Side-chain swaps in a minibinder against a Solobacterium tRNA-binding protein

The binder covered a patch of the Solobacterium tRNA-binding protein where strands meet loops, and where exposed hydrophobic side chains lie among lysines and small polar residues. All structures and outcomes described here were computed, and none was confirmed by experiment.

Target sequence: MAAEVKKEVSFDVFGQLDFRAGTILKVEDVEKSTKLTKLTVDLGEEEPRTIVCSLREVREDYQSVAGKQALFLVNLAPRKIMGIESHGMLVTLGYDDGIADTLLFPEHPLPNGTRAS

Starting binder, 92 residues: SPEDYNEELIFKFRPLAMNGHNEEEIAKLAKEAYLEWGKKAIKEAKSKEEAEELREDAINALDFVGIKVDKEELSEELEKEIKEFFKEEENQ

In silico complex, binder last:
């Protein structure tokens, strides 16, 4: 059975979120963590971003995401975890349903930084 | 170790924080869990500086999992615990 639907939100809440396509350039383990993964992500900006995620915890082949495009929330306030400042969030499917995480791909390759709507 | 337990709490609470229901109850439970974790970690800290890092780690963990409520309260409670624990060391 699918999870319960979350509380309703107004449309302006969705409009505040900035989701974009980005390419995962590197996948690194986080020192002293058994579960966290550090991603280097090209989002079409002058410099790639560091984004920390939990792919290592939830899938065996987590390193295989290197080179793939995925969906990112890019206007999340920076968060520090395990001494690393994370600038955004990788959006995946499956984690909250107990399913091995999978990426959201664009239907076709897109310029990095292309916005979702 | 303290790092291992912090990580376990992150992955316990992340899916709950994301469910969109019972947000106040989830925030309360997470705050209580991190307070309990922090109190134990402070007693094992080798210096006041290490204890302050552990307090920061707890706050960062709540922020990382997206739990907004009670972060300030947790920070204040752990600050008190650090002051009390190291006050006893000063008096010896």
């Amino acid at each position: 059975m699918a999870a319960e639907v979350k509380k309703e939100v107004s449309f302006d809440v969705f409009g505040q979120l900035d989701f974009r396509a980005g390419t995962i350039l590197k996948v690194e383990d986080v020192e002293k963590s058994t579960k966290l993964t550090k991603l280097t992500v090209d989002l079409g900006e002058e410099e790639p971003r560091t984004i920390v995620c939990s792919l290592r915890e939830v899938r065996e082949d987590y390193q295989s995401v290197a080179g793939k495009q995925a969906l990112f929330l890019v206007n999340l306030a920076p968060r520090k975890i395990m001494g690393i400042e994370s600038h955004g969030m990788l959006v995946t499917l499956g984690y909250d349903d107990g399913i091995a995480d999978t990426l959201l791909f664009p239907e076709h390759p897109l310029p990095n930084g292309t916005r979702a709507s | 170790s303290p790092e291992d337990y912090n990580e376990e709490l992150i992955f316990k609470f992340r899916p709950l924080a994301m469910n969109g229901h019972n947000e106040e109850e989830i925030a309360k439970l997470a705050k209580e869990a991190y307070l309990e974790w922090g109190k134990k970690a402070i007693k094992e800290a080798k210096s006041k500086e290490e204890a302050e890092e552990l307090r920061e780690d707890a706050i960062n963990a709540l922020d990382f999992v997206g739990i907004k409520v009670d972060k300030e309260e947790l920070s204040e409670e752990l600050e008190k615990e650090i002051k009390e624990f190291f006050k006893e060391e000063e008096n010896q």

At the start, E7 on the binder's helix 1 hydrogen-bonded to target S33 and T34, while I10 and F11 lay against target I81 and L36, respectively. From helix 3, binder F64 rested on target L36, V52, R79 and I81. Each round altered the current lead, the best design up to that point, and was compared with it.

1. There was reason to expect weaker binding from F11K, in helix 1. The phenylalanine had rested against target K35, L36, S54 and E57, whereas the lysine variant could not be placed reliably. Trading a ring on L36 for a positive charge beside K35 was probably unfavorable.

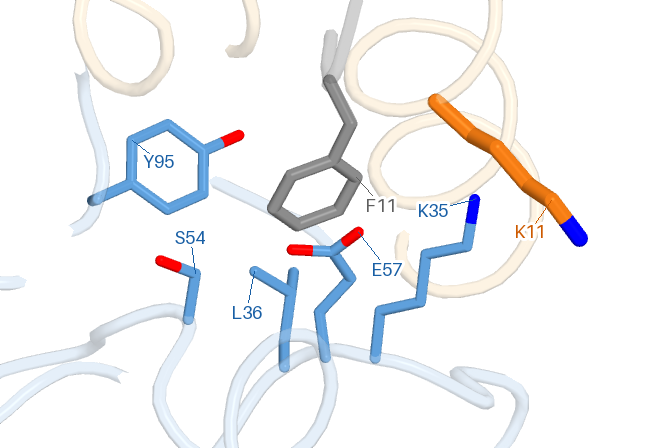
F11K laid onto the earlier pose near target K35, L36 and E57, with the old side chain gray, the new one orange and target residues blue. These views use one predicted model apiece and draw its polar contacts as dashes; the text goes by what most predictions agree on, which may be fewer bonds.

2. Relative to the current lead, the loop swap G20N gave a roughly equivalent predicted binder. Glycine had only grazed target K6 and K7, and asparagine found no consistent partner. Binder F64 lost its contact with target L36 at no apparent cost. The starting design remained the lead.

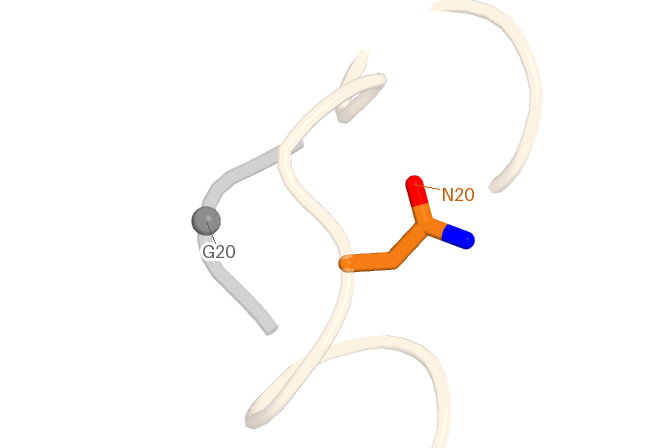
G20N, with the old binder laid onto the new pose and no target residue near enough to draw.

3. Combining E8D in helix 1 with G20K in the loop brought a predicted loss of affinity. E8 had merely brushed target K35, as G20 had K6 and K7, yet the variant had no dependable pose. The new lysine may have repelled the target's lysines, but the swaps could not be separated.

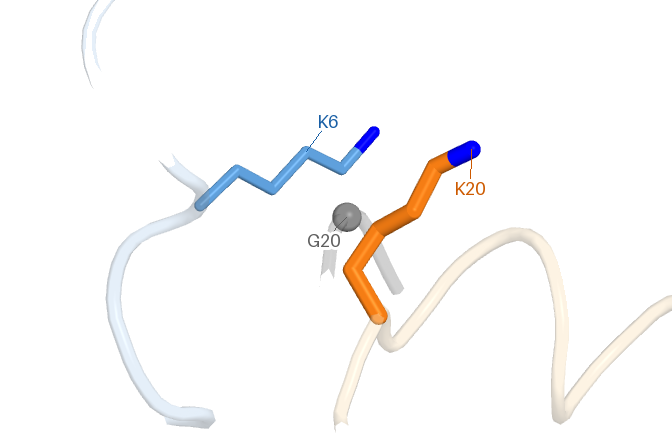
G20K laid onto the earlier pose beside target K6.

4. The variant carrying R14E in helix 1 and F64H in helix 3 was predicted to bind less tightly. R14 had leaned on target Y95, and F64 had covered the hydrophobic cluster of target L36, V52 and I81. The new pose was uncertain. A smaller, more polar histidine plausibly suited that cluster less, though the charge reversal could also have mattered.

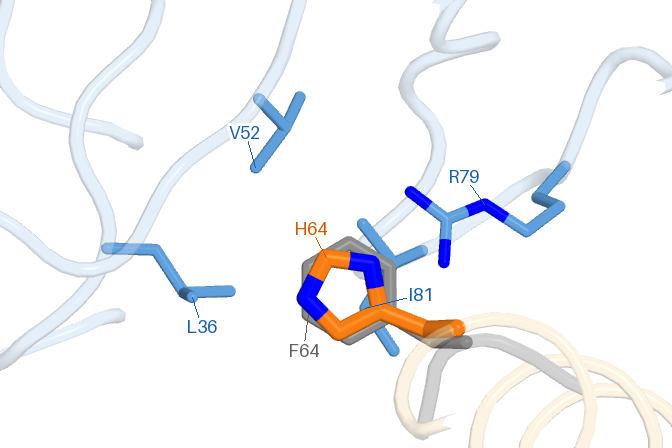
F64H laid onto the earlier pose among target L36, V52, R79 and I81.

5. When E7L and P15D were introduced into helix 1, modelled binding weakened. E7 had hydrogen-bonded to target S33 and T34, and P15 had touched target Y95. No trustworthy pose emerged. A leucine side chain cannot make those bonds, and aspartate puts charge at a nonpolar contact, so either could have been responsible.

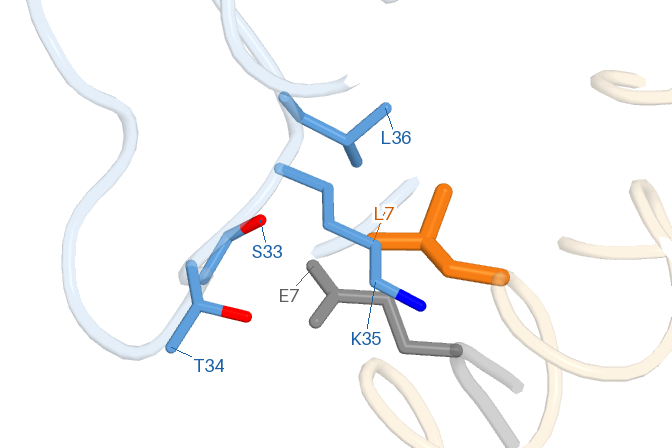
E7L laid onto the earlier pose beside target S33, T34, K35 and L36.

6. According to the model, the loop swap H21M probably lowered affinity. Histidine had hydrogen-bonded to the backbone of target V5 and lain against K6. The variant had no reliable placement, perhaps because methionine could not replace that polar anchor.

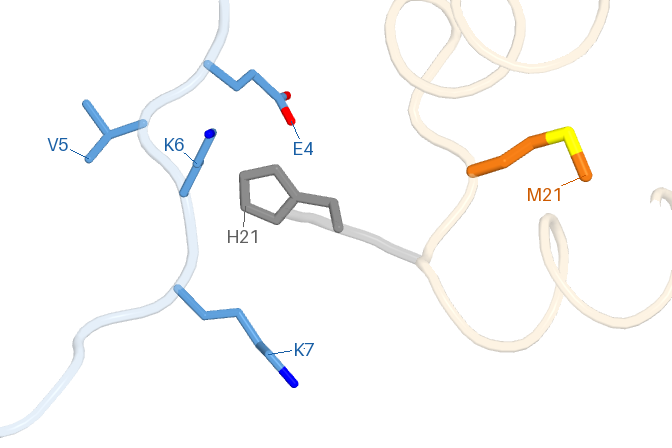
H21M laid onto the earlier pose near target E4, V5, K6 and K7.

7. E23L, in helix 2, was expected to make binding neither stronger nor weaker. Neither side chain engaged the target consistently, which probably explained why removing the charge mattered so little. The swap was not kept.

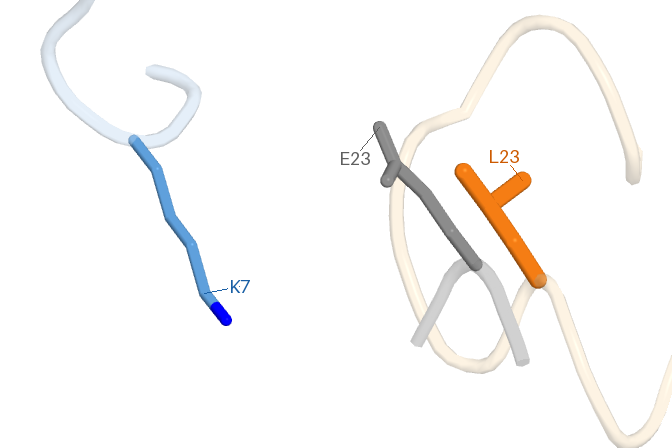
E23L with target K7.

8. Together, E3Y and E7D in helix 1 made a better predicted binder, which became the current lead. Y3 lay against target K32, where E3 had made no lasting contact. The shorter D7 kept the glutamate's hydrogen bonds to target S33 and T34, including the T34 backbone. Binder N6 also gained contact with target M82, and binder N60 with I81. The added ring, a closer fit around the shorter acid, or both may have helped.

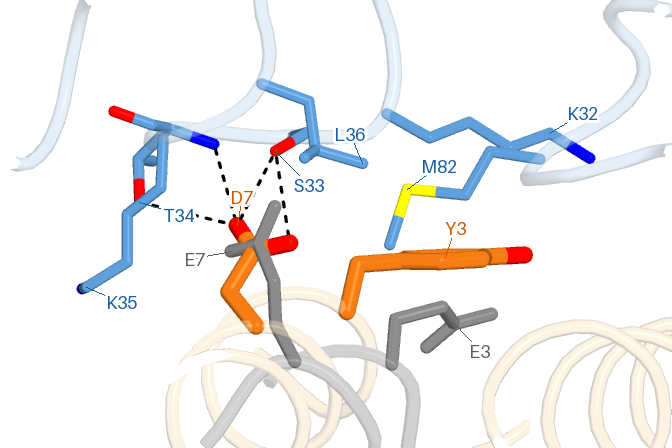
E7D and E3Y with target K32, S33, T34, K35 and M82.

9. D4P, early in helix 1, led to a predicted drop in affinity. Aspartate had only skimmed target T34, so lost contact hardly explained the variant's uncertain pose. Proline may have disturbed the backbone between binder Y3 and D7.

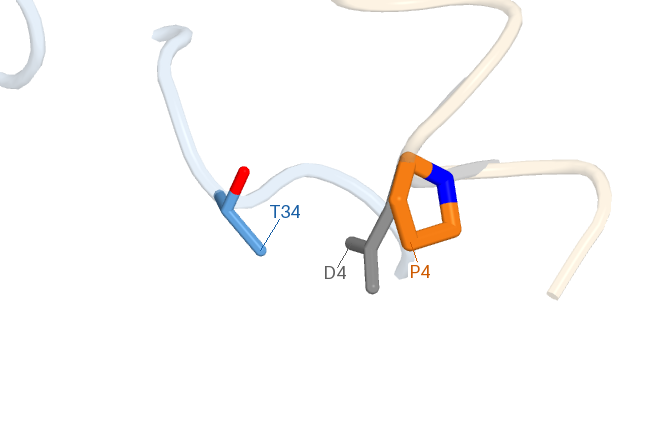
D4P beside target T34.

10. The G66D variant was predicted to bind far less tightly than the current lead. This loop glycine had no regular contact with the target, and the variant could not be placed with confidence, so contacts offered no explanation. Possibly the turn after binder F64 needed a backbone shape that glycine adopts more easily.

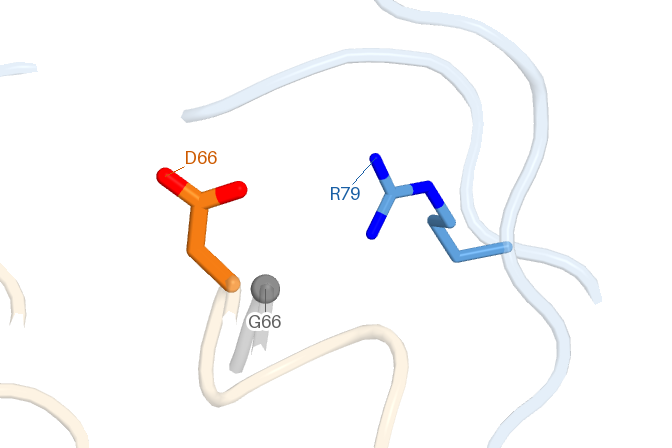
G66D laid onto the earlier pose near target R79.

11. With R14Y in helix 1, computed binding was greatly weakened. Arginine had lain against target Y95, close to the acidic D96, and the tyrosine variant lacked a credible pose. A rigid, neutral ring may have fitted there less well than a flexible, positive chain.

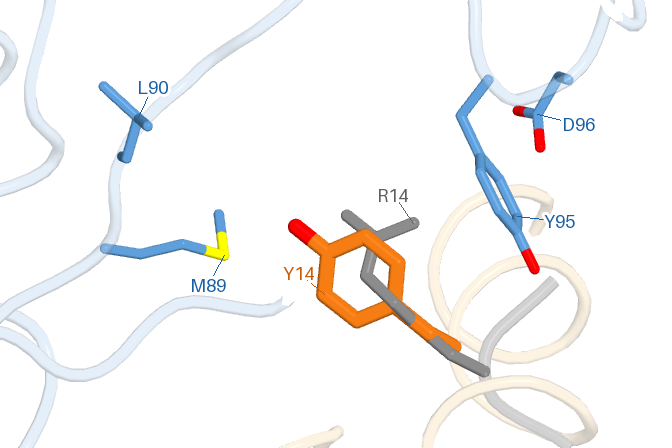
R14Y among target M89, L90, Y95 and D96.

12. By the model's estimate, E53Y in helix 3 probably lowered affinity a great deal. Glutamate had formed a salt bridge with target K32, which tyrosine cannot reproduce. That loss was a likely reason why no convincing pose remained.

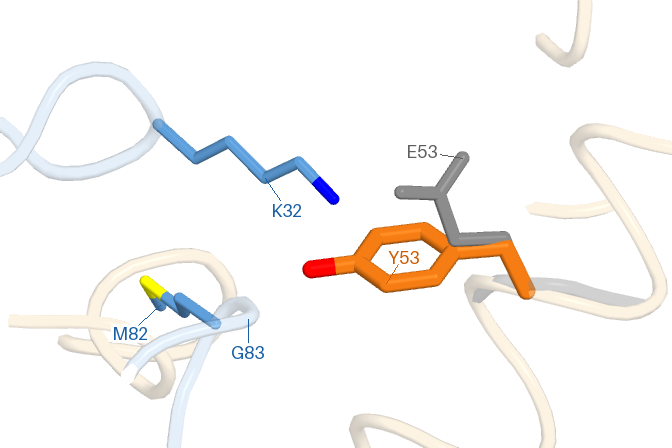
E53Y laid onto the earlier pose near target K32, M82 and G83.

13. Much weaker binding was expected from P15V in helix 1 combined with E53W in helix 3. Proline had touched target Y95 and glutamate had paired with target K32, while the variant's placement was unresolved. Losing the salt bridge again fitted the previous round, although valine's share was unknown.

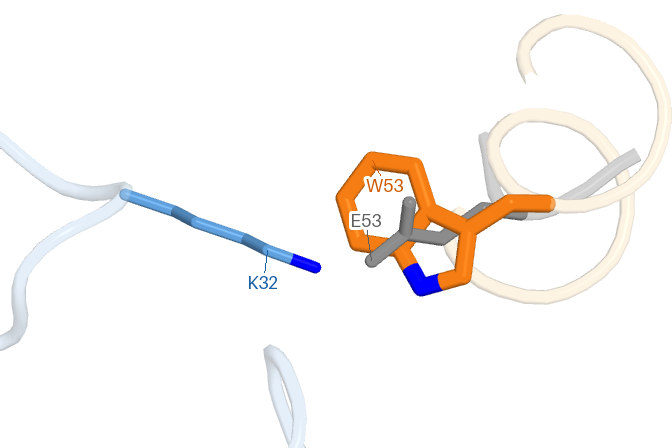
E53W laid onto the earlier pose beside target K32.

14. Compared with the current lead, F11W in helix 1 made a far poorer predicted binder. In that lead, F11 contacted target K35, S54 and Y95, with a backbone hydrogen bond to Y95. Tryptophan left the pose in doubt, as lysine had, suggesting a site suited to a hydrophobic ring of limited size.

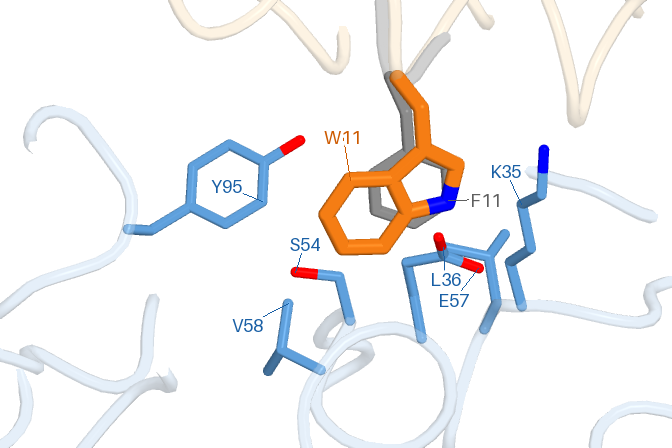
F11W among target K35, L36, S54, E57 and Y95.

15. D57W, in helix 3, gave a large predicted gain in affinity and was carried forward. Aspartate had scarcely reached target M82, whereas tryptophan spread across K32, M82 and G83. Its broad ring probably suited the methionine, the lysine's hydrocarbon stem and the open backbone at glycine. Binder Y3 added a hydrogen bond to target K32 and contact with M82, and binder I10 reached target L36, although binder N60 left I81.

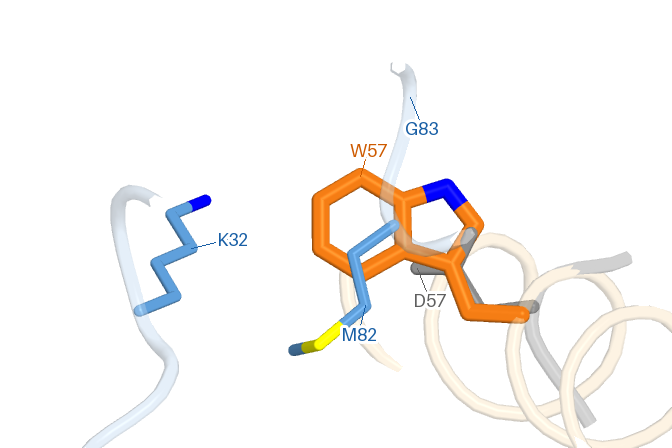
D57W with target K32, M82 and G83.

16. The N6V variant, altered in helix 1, was predicted to bind more tightly and became the current lead. Both side chains touched target M82, but nonpolar valine was presumably the better partner for methionine. The gain came even though binder Y3 parted from M82, binder P15 from target Y95, and binder R14 from its salt bridge with target D96.

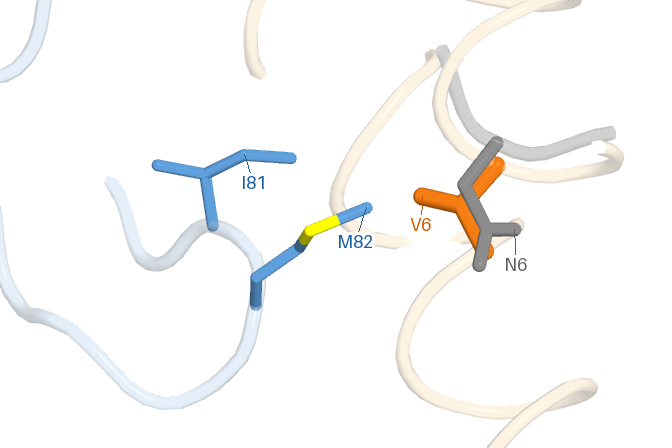
N6V beside target I81 and M82.

17. When D7W in helix 1 and W57I in helix 3 entered the current lead, modelled binding fell sharply. W7 touched target S33, K35, L36, I81 and M82 and hydrogen-bonded to the K32 backbone, but gave up the bonds to S33 and T34. I57 kept only target M82. Binder V6 lost target M82 and binder I10 lost I81, while binder Y3 and R14 regained contacts. The new packing apparently did not repay these losses, though neither swap was tested alone.

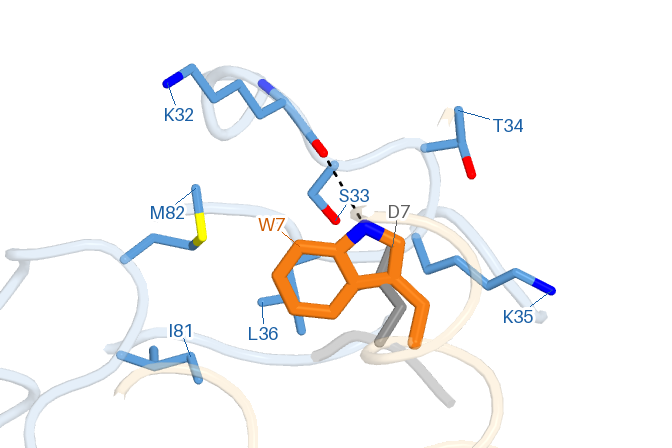
D7W among target K32, S33, T34, L36, I81 and M82.

18. The model indicated that D7Y, in helix 1, probably reduced affinity severely. Aspartate had held target S33 and T34 by hydrogen bonds, and the tyrosine variant could not be positioned reliably. In line with the leucine and tryptophan variants, this suggested that the loop preferred a carboxylate to bulk.

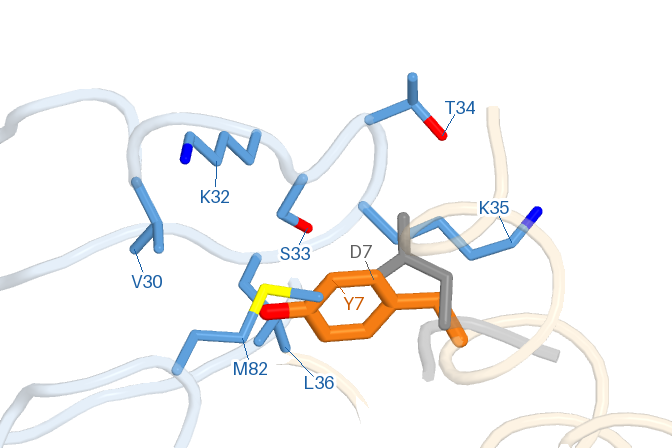
D7Y laid onto the earlier pose near target K32, S33, T34 and K35.

The best design overall came from round 16 and carried E3Y, N6V, E7D and D57W. Its interface was modelled with confidence, and its predicted binding was far better than that of the start.

Final binder: SPYDYVDELIFKFRPLAMNGHNEEEIAKLAKEAYLEWGKKAIKEAKSKEEAEELREWAINALDFVGIKVDKEELSEELEKEIKEFFKEEENQ

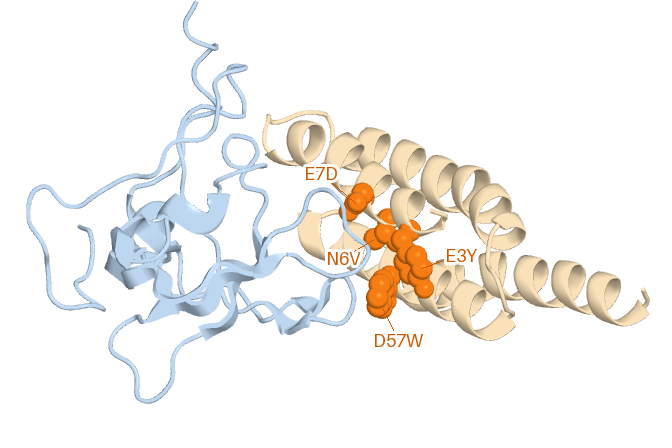
The whole final complex, with the target pale blue, the binder pale orange and side chains that differ from the start as orange spheres.

Against this target, the predictions favored acidic anchors beside a hydrophobic face on helices 1 and 3. Binder position 7 called for a carboxylate to hydrogen-bond with target S33 and T34, and position 53 for an acid opposite K32. Around target K32, M82 and G83, the preferred design placed a broad tryptophan at 57, a small nonpolar valine at 6 and a tyrosine at 3, although that tyrosine was only introduced alongside E7D. Binder I10 and F64 together covered target L36, V52 and I81, while position 11, against target K35, favored phenylalanine over either lysine or tryptophan.

The predictions argued against bulky replacements for either acid, proline at binder position 4, and the swaps tried at binder R14, H21 and G66, even though those last residues made no steady contact in the final interface. Swapping G20 or E23 alone, at the binder's periphery, changed little. The largest modelled gain came from extending a side chain over nearby nonpolar surface while leaving the polar anchors intact.